# Tuning a minibinder against an antitoxin domain

An arginine, long and positively charged, stood out at this binding site, one helical turn from a histidine and a lysine. It belonged to the target, an antitoxin Xre/MbcA/ParS-like toxin-binding domain-containing protein from Pseudomonadota.

Target sequence: MQFATVQPVLARSDLPVITDEEAAALARTTVNLFRGWELTDAEARTLLGDMAQRTWARWKTGDIGRIDRDLRARMAILMGIHKALRYLFADPARGYAWIRKPNAAFAGRSALDVMLRGEITDLIDLRAYLDAERGAW

Starting binder, 83 residues: MKKLTKKEIIKEFKEIKKLFEKANKEYKKGKKNKKAVKKIARKFYDFYIKVYIYSDYFEEVYDDESFILLKKEINELYKEVNK

All structures and binding outcomes here were predicted by computer, not measured.

The binder began with helix 2 lying across the target's Glu22, Arg28, His82, Lys83 and Arg86, while helices 1 and 3 met the target's N-terminus. Each mutant was made from, and compared with, the baseline, meaning the best design up to that point.

## Y48K

Y48K was predicted to bind far better than the starting design. The binder's Tyr48, in helix 2, had rested against target Leu15 and Glu22 and hydrogen-bonded to the Pro16 backbone. Lysine instead formed a salt bridge with Glu22, suggesting that a positive charge suited this acidic spot.

The binder also shifted, gaining contacts with target Glu21, Lys83 and Ile18 while helix 1 lost touch with target Met1 and Phe3. This mutant became the baseline.

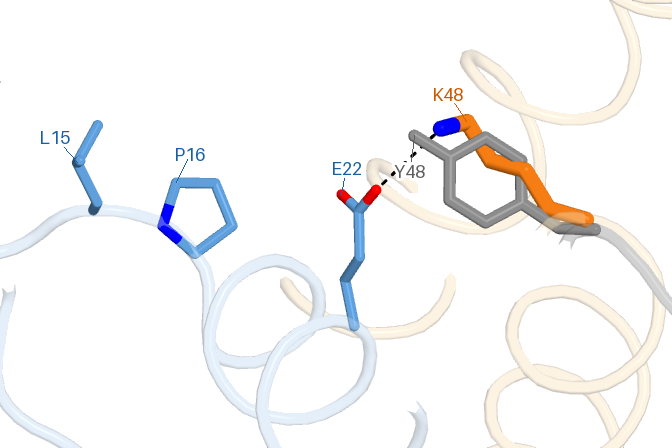
Y48K beside target Leu15, Pro16 and Glu22, with the old side chain gray, the new one orange and target residues blue. Throughout, dashed lines are the polar contacts of just the one model drawn; the text follows the consensus of the predictions, so the two can differ.

## I53V

With I53V, predicted engagement with the target faded. Valine, one carbon smaller than isoleucine, still touched target His82 from helix 2, though the pose moved. The contacts did not explain the loss, and the change was dropped.

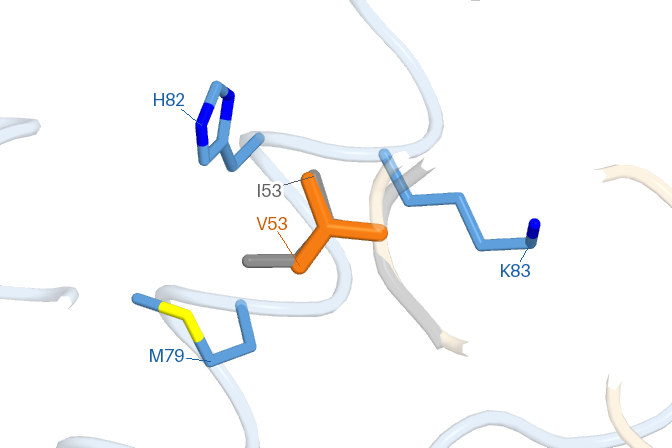
I53V near target Met79, His82 and Lys83, with the old binder laid onto the new pose.

## K3E+R42K+I53V

Modelled with the target, K3E+R42K+I53V seemed a weaker binder. In a shifted pose, the binder's previously unengaged position 3 and its Asp56 formed salt bridges with target Arg86, while its Tyr54 lost that arginine. Binder Lys42 stayed near the like-charged target Arg28, as arginine had, and Val53 added target Thr29 and Met79. I53V was a plausible cause, having already fared worse alone. The baseline stood.

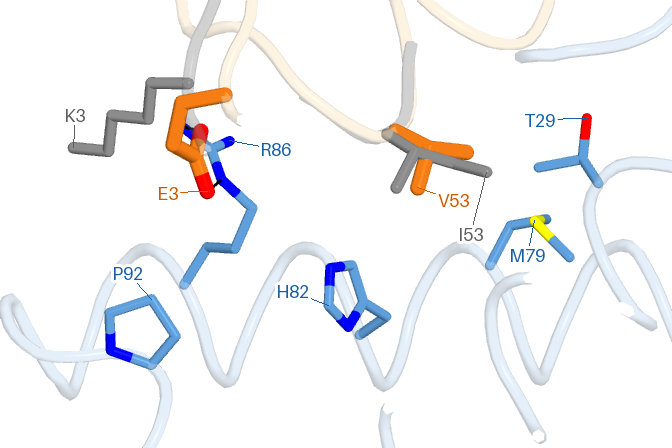
I53V and K3E with target Thr29, Met79, His82 and Arg86, the old binder laid onto the new pose.

## K38R+Y54F+F58Q

After K38R+Y54F+F58Q, the binder was expected to bind about as before. Its Arg38 turned a simple contact with target Glu21 into a salt bridge. Its Phe54 kept target Arg86 and added His82, and its Gln58 hydrogen-bonded to target Lys83, where phenylalanine had only rested. The new polar bonds brought no net predicted gain, and none of the changes was kept.

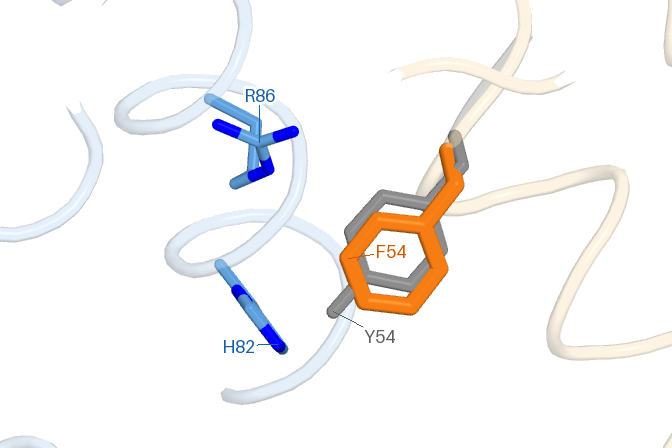
Y54F beside target His82 and Arg86, with the old binder laid onto the new pose.

## D46H+S55R+K79I

D46H+S55R+K79I came out far worse than the baseline in prediction. The mutant could not be placed reliably on the target, so its contacts were unknown. Binder Asp46 had formed a salt bridge with target Arg28, Ser55 had bonded through its backbone to target Lys83, and Lys79 had had no steady partner. Removing an acid and adding an arginine near basic target residues may both have hurt, but neither was isolated. All were discarded.

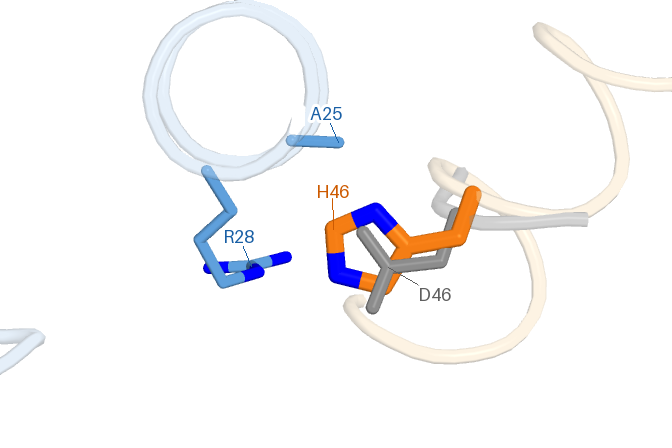
D46H near target Ala25 and Arg28, with the mutant laid onto the earlier design's pose.

## K3E

With K3E alone, computed engagement held steady. In the binder's N-terminal loop, lysine had made no lasting contact, and glutamate only grazed target Arg86. The pose shifted, and the backbone of binder Ile53 gained a hydrogen bond to that arginine. Reversing the charge did not appear sufficient, so the baseline remained.

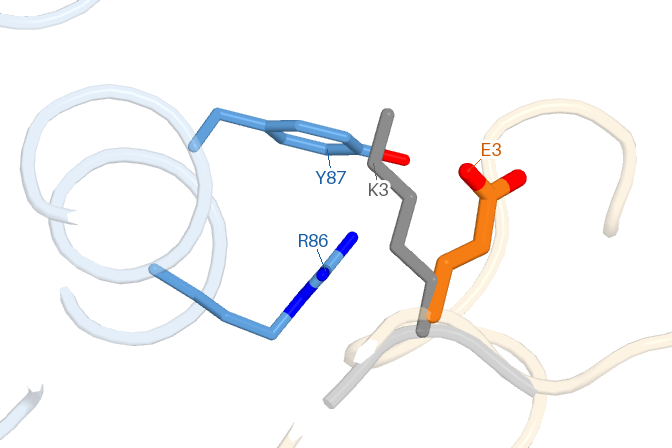
K3E near target Arg86 and Tyr87, with the old binder laid onto the new pose.

## K3E+N75D+Y78N

In the modelled complex, K3E+N75D+Y78N seemed a stronger binder. Its Glu3 now formed a salt bridge with target Arg86. In helix 4, both Asp75 and Asn78 gave up their predecessors' contact with target Ile18, while the smaller Asn78 retained a hydrogen bond to target Glu21.

As the pose shifted, binder Asp56 and the Ile53 backbone also engaged Arg86. Binder Lys48 settled against target Glu22, and Lys38 left target Glu21. Because K3E alone had been neutral, the gain probably needed one or both helix 4 changes. All three entered the new baseline.

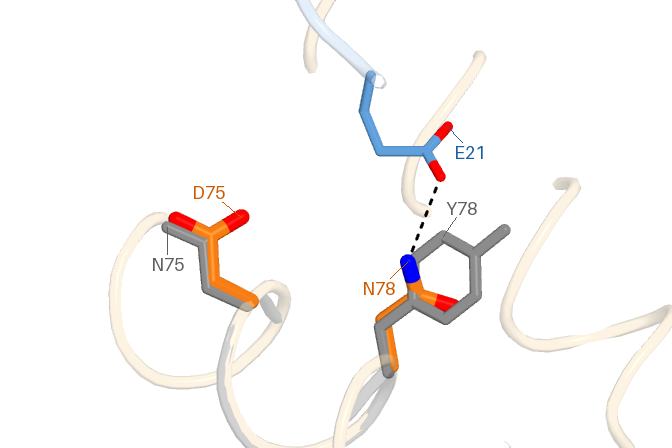
Y78N and N75D near target Glu21, with the old binder laid onto the new pose.

## Y52L

After Y52L, the binder was predicted to bind far more loosely. Its Tyr52, in helix 2, had lain against target Met79, Gly80 and Lys83, whereas leucine retained only the backbone hydrogen bond to Lys83. Neighbouring Ile53 moved to target Met79, losing His82 and its bond to Arg86. Glycine has no side chain, so it probably left room that a broad ring filled better than leucine could. Tyrosine stayed.

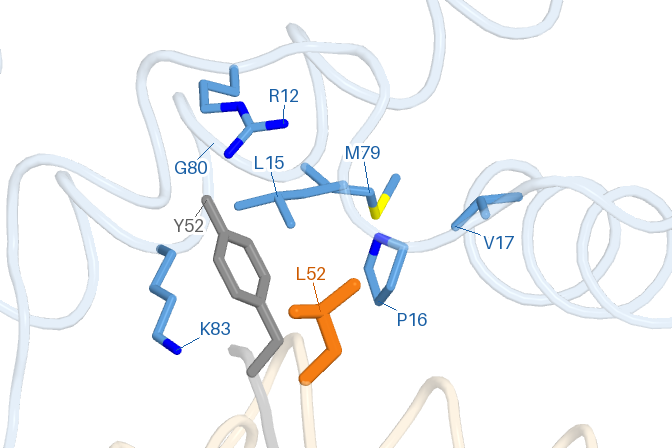
Y52L beside target Met79, Gly80 and Lys83.

## R42K+I53V+F58Y

R42K+I53V+F58Y was predicted to be worse than the baseline. Binder Lys42 still lay against target Arg28, Val53 traded target His82 for Thr29 and Met79, and Tyr58 left target Lys83 to hydrogen-bond with Asp14. Binder Lys71 gained a salt bridge with target Glu22, but Tyr54 lost target Arg86. Valine was again a suspect, and the mutant was set aside.

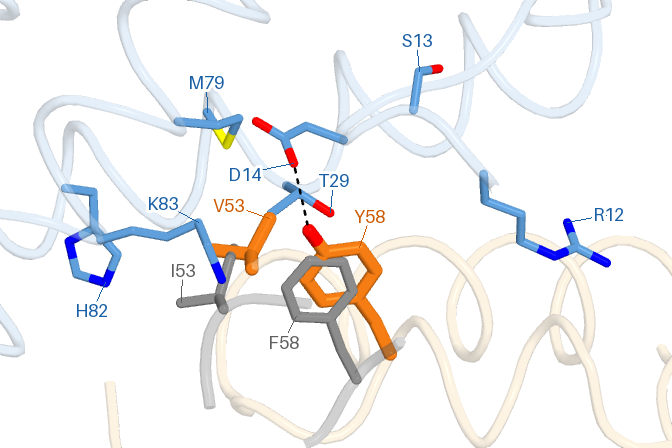
I53V and F58Y among target Asp14, Thr29, Met79, His82 and Lys83.

## D64N

The D64N mutant's predicted engagement remained about the same. The binder's loop residue Asp64 had hydrogen-bonded to the backbone of target Phe3. Asparagine bonded to the target's Gln2 backbone instead and touched its Met1. Backbone bonding needs no formal charge, which may explain the even exchange. Asp64 was retained.

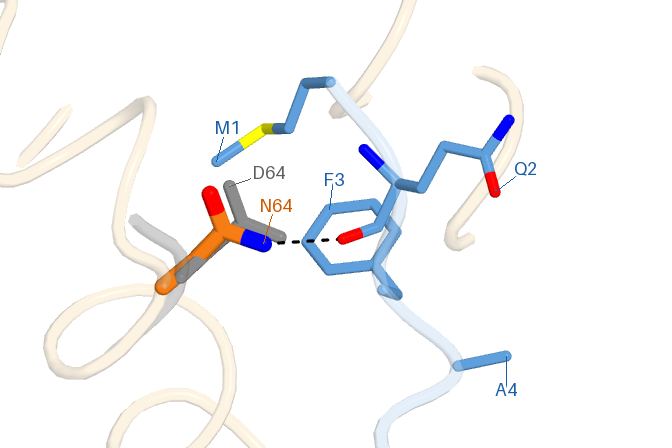
D64N beside target Met1, Gln2, Phe3 and Ala4.

## I53V

Modelled on the current baseline, I53V appeared to weaken binding. Valine touched target Thr29, Met79 and His82 but lacked isoleucine's backbone bond to Arg86, and binder Tyr54 moved from Arg86 to His82. The shorter side chain may have seated helix 2 less well, despite touching more residues. Isoleucine stayed.

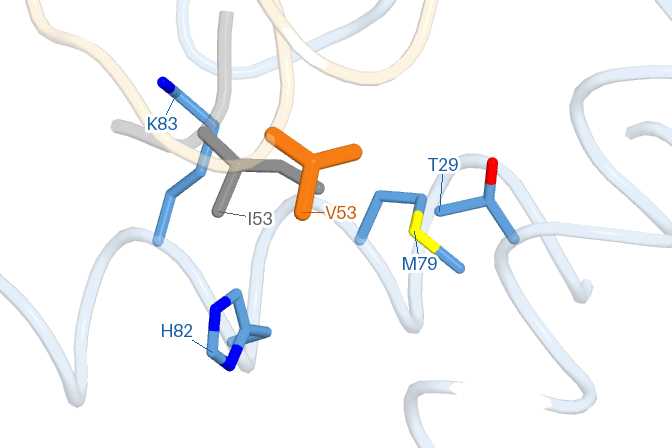
I53V among target Thr29, Met79, His82 and Lys83.

## E8D+R42K+D64N

After E8D+R42K+D64N, the binder was predicted to bind more loosely. Its position 8, in helix 1, had no steady target contact either way, and Lys42 remained against target Arg28. Asn64 lost the bond to target Phe3 without replacement, while binder Asp56 picked up target Tyr87. Aspartate favors helices less than glutamate does, which might have contributed, but the cause was unresolved. The baseline held.

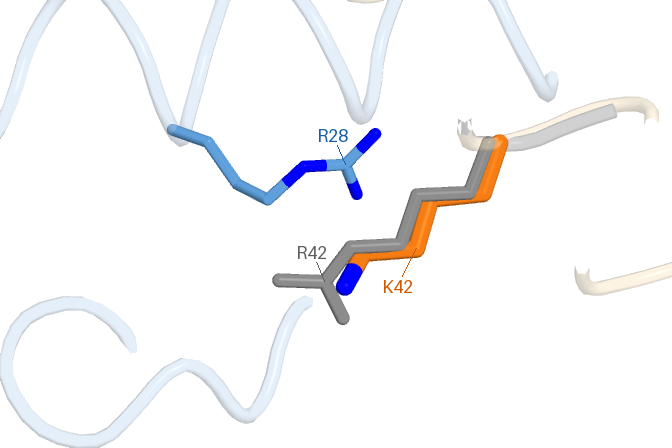
R42K beside target Arg28.

## R42F+Y54L+E60K

The prediction for R42F+Y54L+E60K was far worse than for the baseline. Binder Phe42 kept contact with target Arg28 without the charge repulsion. However, Leu54 only brushed target His82 and Arg86, where tyrosine had rested against the arginine, and Lys60 largely lost glutamate's contact with target Phe3. Binder Lys48 also fitted less closely against target Glu22.

New contacts with target Tyr96 and Met79 did not compensate. Losing the ring at position 54 was one possible cause, and none of the changes was kept.

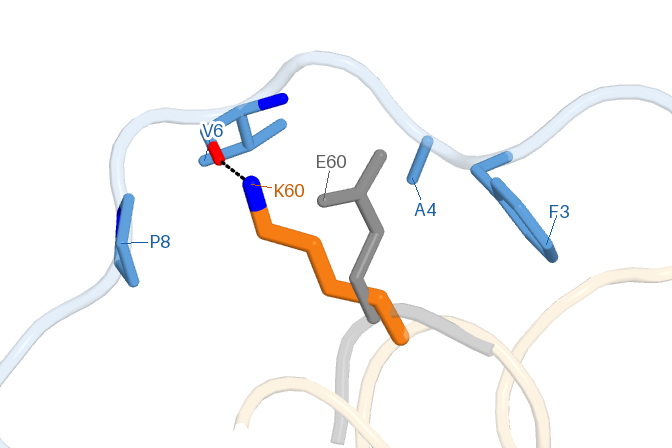
E60K near target Phe3, Ala4, Val6 and Pro8.

## L4M

With L4M, computed engagement stayed level. Neither hydrophobic side chain made steady target contact from the binder's N-terminal loop, so there was probably little to gain. Leucine remained.

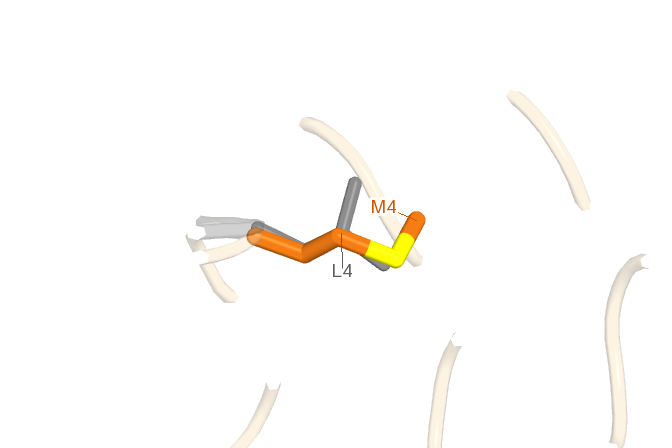
L4M, with no target residue close enough to draw.

## E26Q

In the modelled complex, E26Q seemed no different as a binder. This helix 1 position had no steady target partner as glutamate or glutamine, so its charge apparently mattered little. The change was not adopted.

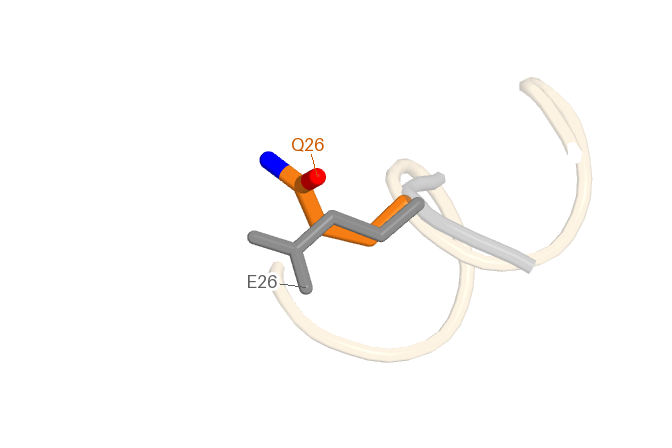
E26Q, with no target residue near enough to show.

## D46E

After D46E, the binder was expected to hold the target less tightly. Its Asp46 had formed a salt bridge with target Arg28, but glutamate rested against Ala25 instead. A new hydrogen bond from binder Tyr52 to target Arg127 did not make up the difference. With the charge unchanged, the extra carbon probably misplaced the acid group. Aspartate stayed.

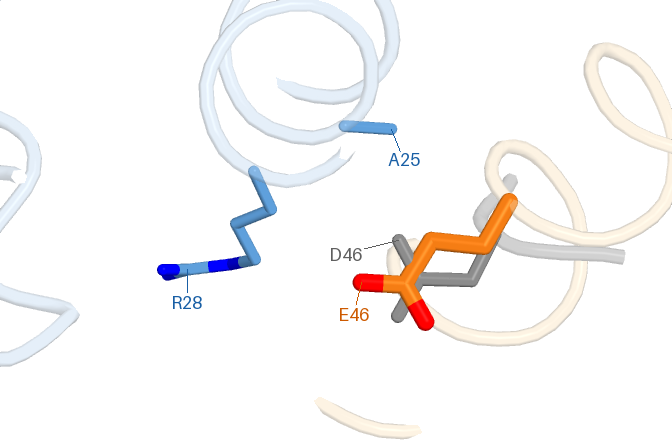
D46E beside target Ala25 and Arg28.

## R42K

R42K alone was predicted to match the baseline. Both side chains lay against target Arg28 and held a positive charge close to it. This suggested that R42K had not, by itself, caused the losses in earlier combinations. Arginine was kept.

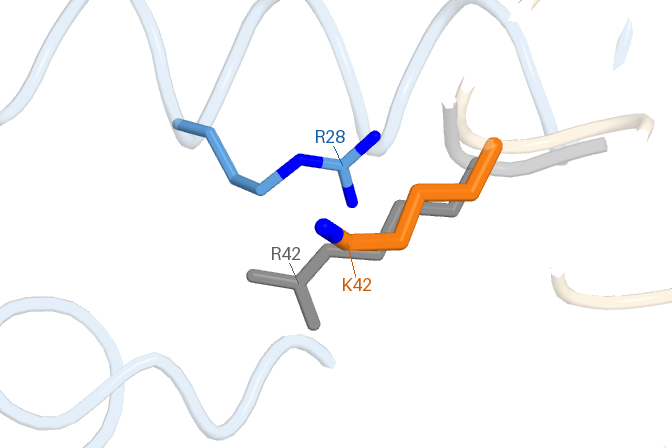
R42K next to target Arg28.

## A41V+I53V+D64N

With A41V+I53V+D64N, predicted engagement weakened. Binder Val41 met target Glu21 more fully than alanine had. Val53 traded target His82 for Met79 while keeping its backbone bond to Arg86, and Asn64 let go of target Phe3. Binder Tyr52, Tyr54 and Asn78 also lost contacts with target Met79, Arg86 and Glu21, respectively. The result fitted the other I53V mutants, though the companion changes may have contributed. The baseline was unchanged.

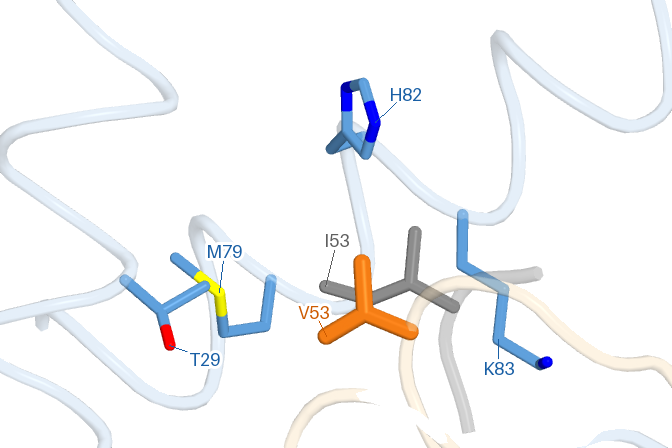
I53V near target Thr29, Met79, His82 and Lys83.

## The resulting design

The best design carried K3E+Y48K+N75D+Y78N. It was predicted to bind far better than the start, and its interface was modelled with confidence.

Final sequence: MKELTKKEIIKEFKEIKKLFEKANKEYKKGKKNKKAVKKIARKFYDFKIKVYIYSDYFEEVYDDESFILLKKEIDELNKEVNK

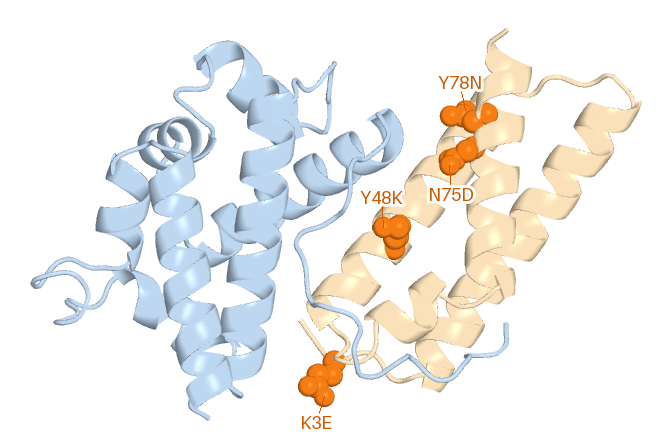
The whole final complex, with the target pale blue, the binder pale orange and side chains differing from the start as orange spheres.

## What the predictions favored

Binder helix 2 carried the core of the modelled interface. The predictions favored lysine at position 48 opposite target Glu22, a short acid at 46 opposite target Arg28, and tyrosine at 52 over target Met79, Gly80 and Lys83. They preferred isoleucine at 53 beside target His82, and probably an aromatic ring at 54 against target Arg86. Binder Tyr45 and Ile49 also lay against the target but were never varied.

Around that core, the best design offered Glu3 and Asp56 to target Arg86 and Asn78 to target Glu21, although the benefit of Glu3, Asp75 and Asn78 appeared only as a set. Single conservative changes at binder positions 4, 26, 42 and 64 made little predicted difference.

The predictions argued against leucine at 52, valine at 53 and glutamate at 46. On this target, even a one-carbon change in the core could lower predicted binding, and added contacts did not reliably improve it.